Engineer: What is the target, and where does the binder sit on it?

Analyst: It is a bacterial N-acetylmuramoyl-L-alanine amidase, or possibly one domain of it, from a class of enzymes that cleave cell-wall peptidoglycan. The site spans strands near the start of the chain, neighboring loops and a helix. All structures and effects on binding here come from computation, not experiment.

Engineer: The target sequence is: MTILPLLFGLAAIQRQIPETMPVPWTEPGRGRFYWLMSPNFNDRPKDAVIDTVVVHATVVPTLEKTAEVFLRTASQVSAHYTVGRDGSYVMQVRTQDRAWHAGAGFGPHGKPNPNHYSIGIEMVNLNDGKDPWPDEQIETLKWIIAGLKRRYPTIQQIMSHEYLARPAGRKSDPVAFPWEKLADLGLPMYFGQAEGPDTPKS

The starting binder, an 84-residue minibinder and our first parent sequence, is: MSEEILRALVDELIEVNEDKEKPVEITAKDEEGEKIVVMRHFKEGMLEFDLKGSDEDIREFLKLVVESESELSDIFKEVYYLWL

Co-folded model of the target and the binder:
Amino acid sequence: MTILPLLFGLAAIQRQIPETMPVPWTEPGRGRFYWLMSPNFNDRPKDAVIDTVVVHATVVPTLEKTAEVFLRTASQVSAHYTVGRDGSYVMQVRTQDRAWHAGAGFGPHGKPNPNHYSIGIEMVNLNDGKDPWPDEQIETLKWIIAGLKRRYPTIQQIMSHEYLARPAGRKSDPVAFPWEKLADLGLPMYFGQAEGPDTPKS
Amino acid sequence: MSEEILRALVDELIEVNEDKEKPVEITAKDEEGEKIVVMRHFKEGMLEFDLKGSDEDIREFLKLVVESESELSDIFKEVYYLWL
Repeated sequence: MTILPLLFGLAAIQRQIPETMPVPWTEPGRGRFYWLMSPNFNDRPKDAVIDTVVVHATVVPTLEKTAEVFLRTASQVSAHYTVGRDGSYVMQVRTQDRAWHAGAGFGPHGKPNPNHYSIGIEMVNLNDGKDPWPDEQIETLKWIIAGLKRRYPTIQQIMSHEYLARPAGRKSDPVAFPWEKLADLGLPMYFGQAEGPDTPKS
Repeated sequence: MSEEILRALVDELIEVNEDKEKPVEITAKDEEGEKIVVMRHFKEGMLEFDLKGSDEDIREFLKLVVESESELSDIFKEVYYLWL
């Protein structure tokens, strides 16, 4: 249908060339997103079930520089999402594809090959115990996980990169992360170094 | 906002996306003054979007982009489920 000028035709749709893109920190960051396809991905195993979200810290100081790392074939790493401090986010691997984010490790109950069944979310943070976790960043993370639960009802847990990493101590991220803020998502959470029987810390 | 206006917004976005180098802002506004704004920018190999509007309008807009089966459909499918 062509929108007519008499009612809401051409006047209903306005195109303009902005002088600057608005970056309103005061608005939810979830409406602002980026797509930059990483070459660092492959197929998940044919029978894989997406059942896990892994939360990382980038150590890299910005969204943009993190995205650049995942664009380079030489890095051999990627994630599905990177969430900036302002709550904006980059998507670099389709969630049905295997991103290369976990490295050597195991999920709860000794489940091998976390990249096969997980979605990797990188949170921009220096991971030094001093860099804060802004509210907008956490709210976008929660919003992404809630959406992933709707898309993949098989998602049954969240874990930290630190938890899955083997040998224990290979990774420390995310340091000082406010896990309690994710509790209302209703998913078991595994974080800290794995020490014996797998018990969620929700 | 009516489906007809949202479809016109989708058609406009698909058309402007053929020239990725130019930033664009597209506003759709209904008779009650409610609006949805789509900003699209191509920056150093990265497609950037900023969506402003009610959650309901954004959700329906995203659904229509996915249904369009344009080159934007695959990108917006990853986003659409976040708004459900």

True or false: the substitution A28G changes predicted binding very little.

Analyst: True. Binder A28, in the first strand, only grazes target A12 and I13, and glycine does the same. The methyl group appears to contribute little, and the parent sequence stays.

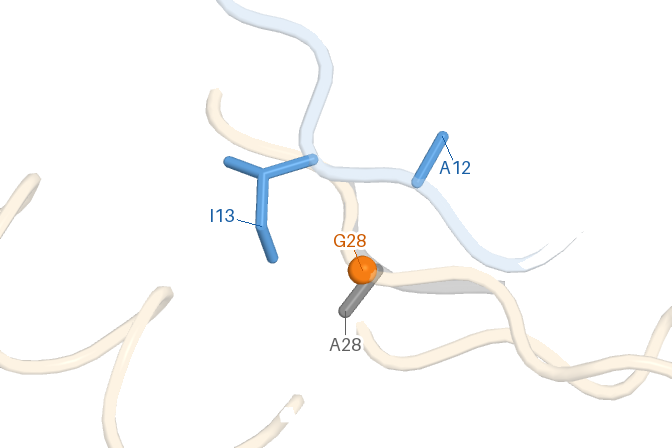
A28G beside target A12 and I13, with the old side chain gray, the new one orange and target residues blue. These views use one predicted model apiece and draw its polar contacts as dashes; the discussion ignores those that don't recur across predictions.

Engineer: With K77Y, would the binder hold the target more firmly?

Analyst: No, about as firmly in the prediction. In the binder's third helix, K77 brushes target R151. Tyrosine packs against that arginine and removes a positive charge near it, which is reasonable chemistry but brings no clear gain. K77 stays.

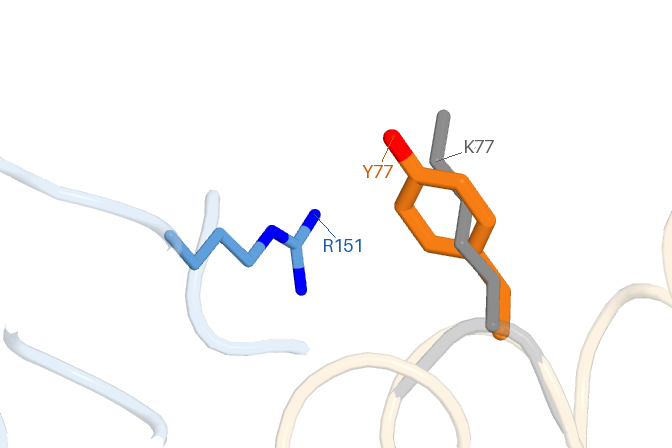
K77Y with target R151.

Engineer: Give me a call on M39Q: keep, cut or indifferent?

Analyst: Indifferent; predicted binding is flat. From the binder's second strand, M39 lies against target loop residues P18, M21 and P22. The more polar glutamine retains only P22, so this nonpolar contact seems dispensable. The parent sequence is unchanged.

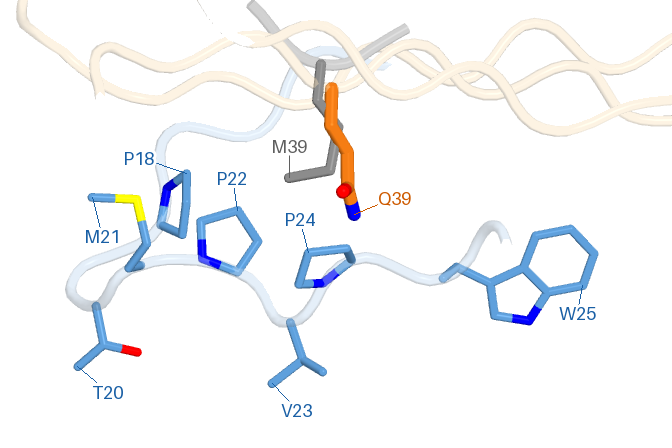
M39Q along the target loop that includes P18, M21 and P22.

Engineer: Say whether K52F raises predicted binding.

Analyst: It doesn't; binding is modelled as level. K52, in the binder's third strand, just reaches target P24 and E27. Phenylalanine packs against target W25, and binder D50 gains a salt bridge to target R32, but hydrogen bonds from binder E25 to target Q16 and binder E78 to the target T95 backbone disappear. These may offset one another, and K52 remains.

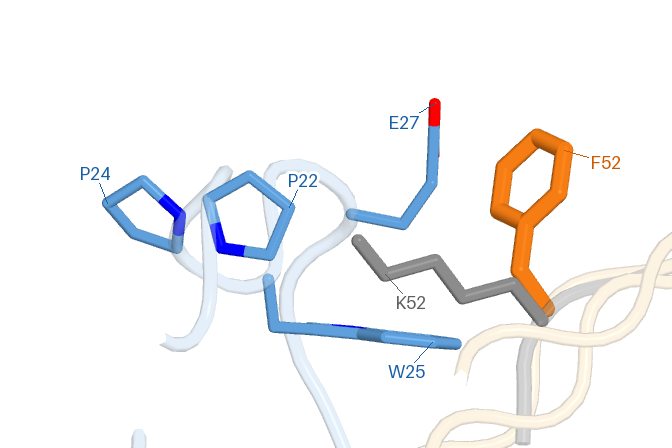
K52F near target P24, W25 and E27.

Engineer: If M46K were made, would binding suffer?

Analyst: Yes, it is predicted to suffer, so M46 stays. This third-strand methionine rests on target Y34 and L36. Lysine reaches both too, but brings a charge to a largely nonpolar patch, where the cost of shedding water probably counts against it.

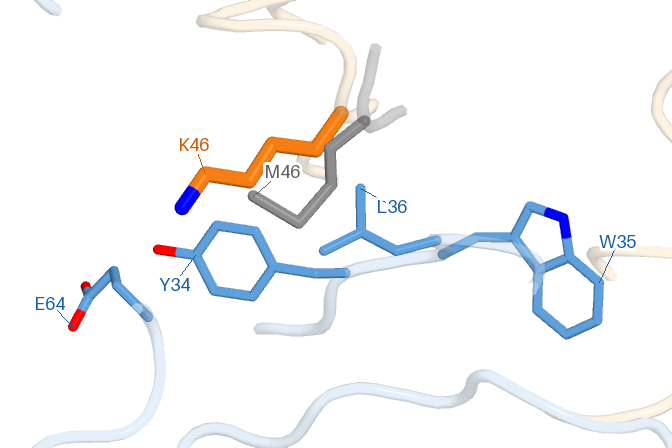
M46K against target Y34 and L36.

Engineer: Assume I5E is introduced. Is binding predicted to drop?

Analyst: No, it is predicted to stay level. I5, in the binder's first helix, hardly meets target I13, and glutamate lies against target G9 instead. Some nearby packing is lost while binder D50 pairs with target R32. Position 5 looks peripheral, and the substitution is not carried forward.

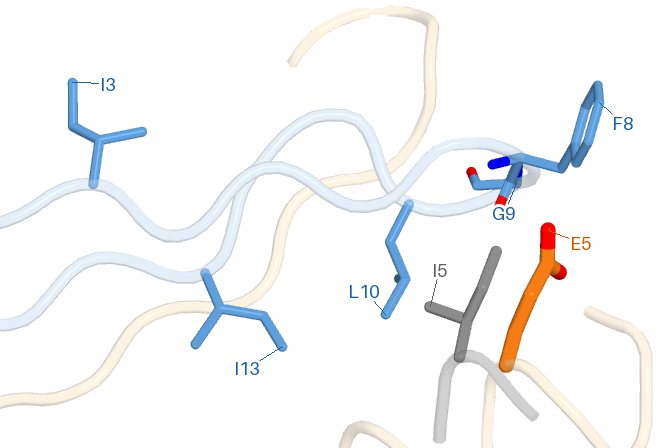
I5E near target G9 and I13.

Engineer: True or false: L82F changes predicted binding very little.

Analyst: False; predicted binding improves. L82, in the binder's third helix, sits among target Y89, W143, I144 and G147. Phenylalanine keeps that packing and also reaches the target's Y81, while the binder's own Y81 now packs on target R150. The larger ring probably fills this aromatic-rich pocket better, even though leucine's backbone hydrogen bonds to target W143 and R150 are not seen in this model. L82F enters the parent sequence.

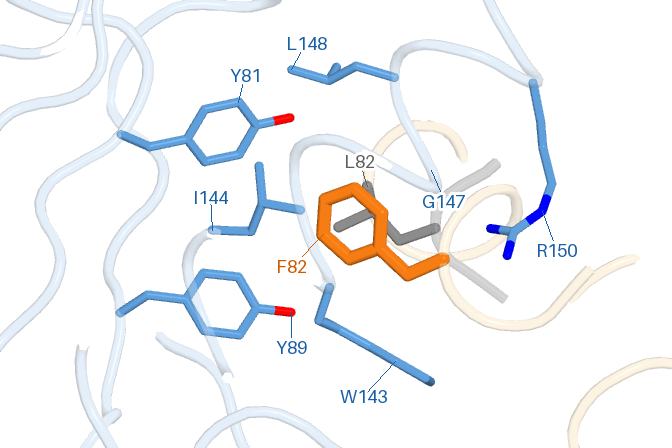
L82F among target Y81, Y89, W143, I144 and G147.

Engineer: Would L51Q give that parent sequence a firmer grip?

Analyst: No, the modelled grip is about the same. Binder L51, in the third strand, pairs its backbone with target G31 and packs on target F33. Glutamine gives up the F33 packing but hydrogen-bonds to the G31 backbone and to target Y89. It looks like an even trade of nonpolar for polar contact, and L51 is retained.

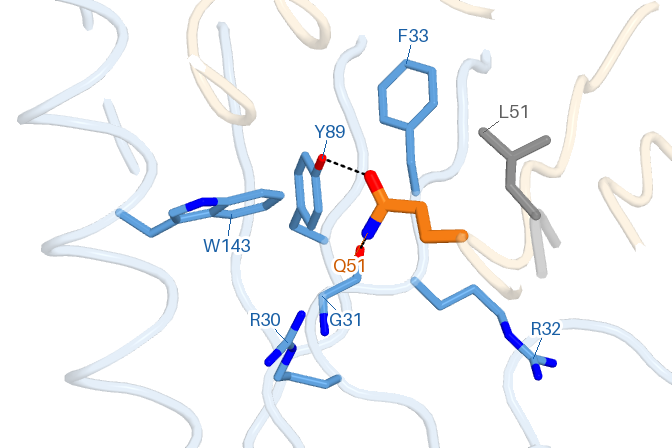
L51Q with target G31, F33 and Y89.

Engineer: What is your call on E48P: keep, cut or indifferent?

Analyst: Cut; predicted binding worsens. Binder E48 packs against target R32 and Y34 and hydrogen-bonds to Y34. Proline retains only the Y34 packing. It removes a negative charge beside an arginine, and its constrained backbone, lacking an amide hydrogen, may also suit the third strand poorly.

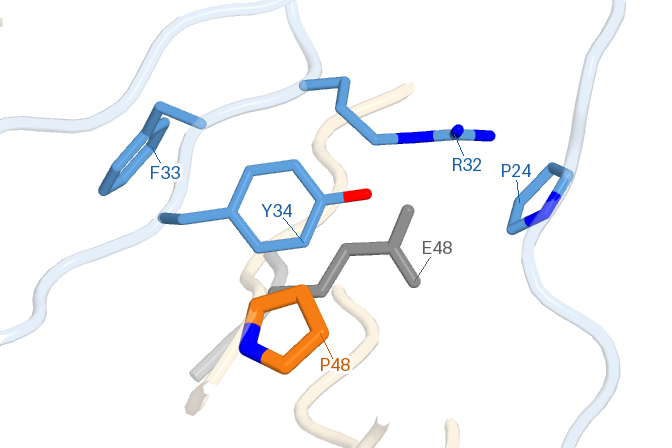
E48P beside target R32 and Y34.

Engineer: Say whether M39L raises predicted binding.

Analyst: It doesn't; the prediction is flat. In the current parent sequence's model, binder M39 only skims target V23. Leucine packs on target P22, and binder P23 meets target P18, but the added loop contact earns nothing clear. Methionine stays.

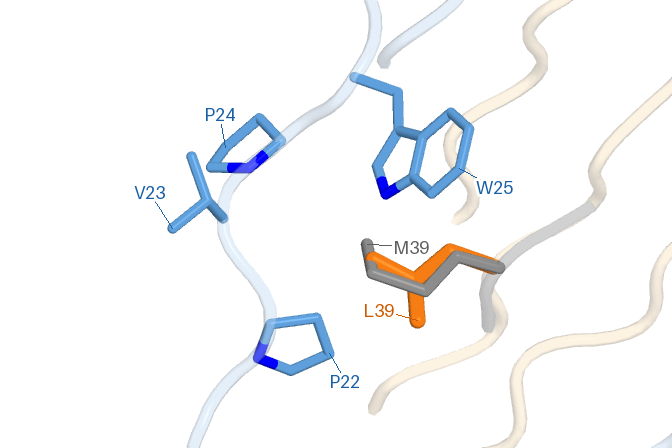
M39L near target P22 and V23.

Engineer: If I26R were made, would binding suffer?

Analyst: Yes, a loss is predicted. I26, in the binder's first strand, has only glancing contact with target I13, Q14 and R15. Arginine packs on I13 and Q16, but its neighbors lose their backbone hydrogen bonds, binder E25 with target Q16 and binder T27 with target Q14. Isoleucine favors strands and probably holds this pairing in place, so it is kept.

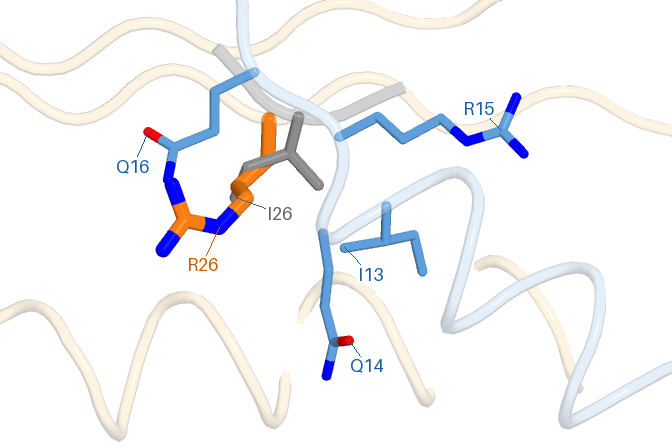
I26R along target I13, Q14, R15 and Q16.

Engineer: Assume M39F is introduced. Is binding predicted to drop?

Analyst: No, it is expected to stay level. Where binder M39 skims target V23, phenylalanine packs on target P22 and W25. Polar, aliphatic and aromatic replacements all fare alike here, suggesting a tolerant position. The parent sequence again stands.

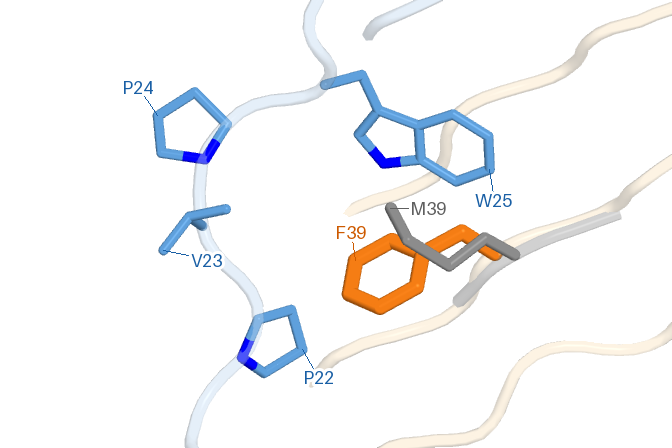
M39F beside target P22, V23 and W25.

Engineer: True or false: F49N changes predicted binding very little.

Analyst: False; predicted binding deteriorates. Binder F49, in the third strand, pairs its backbone with target F33 and packs against it. Asparagine does both as well, so the contacts alone don't settle the matter. A small polar amide is probably a poorer partner for F33 than an aromatic ring, and binder E48 also loses its hydrogen bond to target Y34. F49 stays.

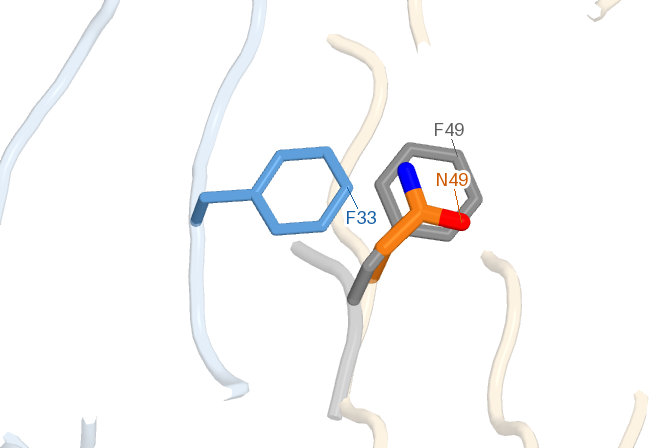
F49N against target F33.

Engineer: With E48D, would the binder hold on more firmly?

Analyst: Yes, more firmly in the prediction. In the parent sequence, binder E48 packs on target R32 and Y34 and hydrogen-bonds to Y34. Aspartate gives up that hydrogen bond, keeps the Y34 packing and forms a salt bridge with R32. Binder E25 also regains its hydrogen bond to target Q16. The shorter acid may present its charge to the arginine better, a charge that proline lacks altogether. E48D joins L82F in the parent sequence.

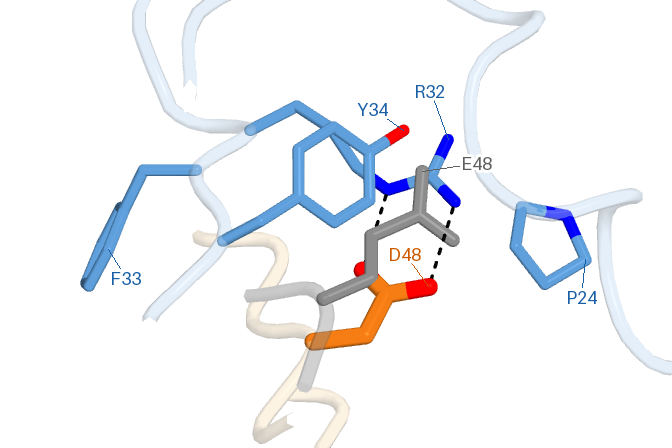
E48D with target R32 and Y34.

Engineer: Give me a call on R40F: keep, cut or indifferent?

Analyst: Cut; predicted binding worsens sharply. Neither residue at this position in the binder's second strand makes steady contact with the target. Yet packing is lost elsewhere: binder H41 on target M21, binder M46 on target P24 and binder L51 on target F33. The effect seems indirect, perhaps through the binder's own structure, and local contacts don't explain it.

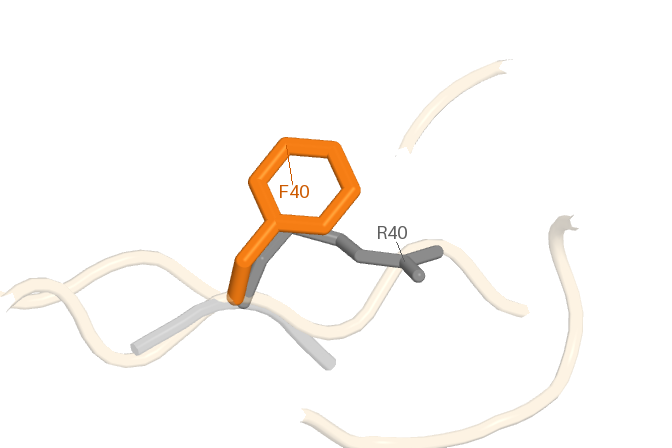
R40F, with no target residue close enough to be drawn.

Engineer: Say whether V16E raises predicted binding.

Analyst: It doesn't; it lowers it greatly in the model, so V16 stays. This first-helix valine packs against target R15. An acid might seem a natural partner, but glutamate scarcely reaches the arginine, and binder V24 loses its packing there too. Binder E12 and E15 already supply salt bridges to R15, so position 16 probably serves better as a nonpolar support.

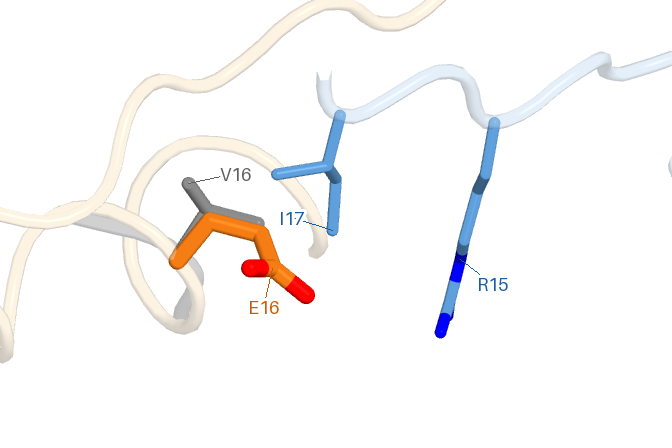
V16E near target R15 and I17.

Engineer: If L84E were made, would binding suffer?

Analyst: Yes, it is predicted to weaken, and L84 is kept. The binder's C-terminal leucine packs against target R150. Glutamate does too, without gaining a salt bridge, and binder M46 loses contact with target P24. Leucine may better suit the nonpolar stem of the arginine, though the contacts give only a partial explanation.

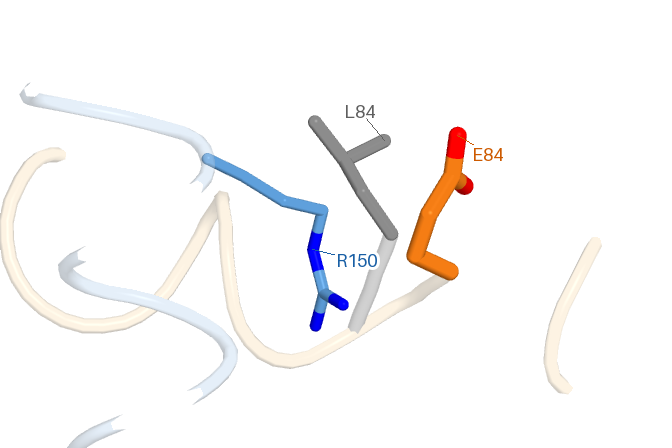
L84E against target R150.

Engineer: Which design comes out best overall?

Analyst: The one carrying E48D/L82F. It is predicted to bind far better than the starting binder, with a confidently modelled interface.

Its sequence is: MSEEILRALVDELIEVNEDKEKPVEITAKDEEGEKIVVMRHFKEGMLDFDLKGSDEDIREFLKLVVESESELSDIFKEVYYFWL

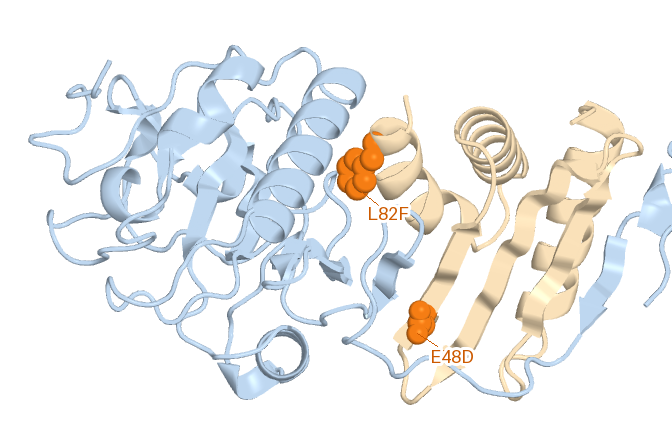
The final complex, with the target pale blue, the binder pale orange and the E48D/L82F side chains as orange spheres.

Engineer: So what does this target want from a binder?

Analyst: The predictions favor backbone pairing along both target strands: binder E25, T27 and K29 with target Q16, Q14 and A12, and binder L47, F49 and L51 with target W35, F33 and G31. They favor nonpolar side chains around that framework, namely V16 against target R15, I26 in the first strand, M46 on target Y34 and L36, and F49 on target F33. The binder's third helix does best with an aromatic F82 in the pocket of target Y81, Y89, W143 and I144, followed by L84 against target R150.

Acids suit places where they can form salt bridges, notably binder D48 with target R32. The final model also pairs binder E12 and E15 with target R15, binder D74 with target R94 and binder E78 with target R151, though no substitution tests those.

Binder positions 5, 28, 39, 51, 52 and 77 tolerate the substitutions tried without a clear gain. The predictions argue against charges at 16, 26, 46 and 84, proline at 48, a small polar residue at 49 and phenylalanine in place of R40. A nearby target arginine is not reason enough to add an acid, and a binder residue with no steady target contact is not necessarily free to change.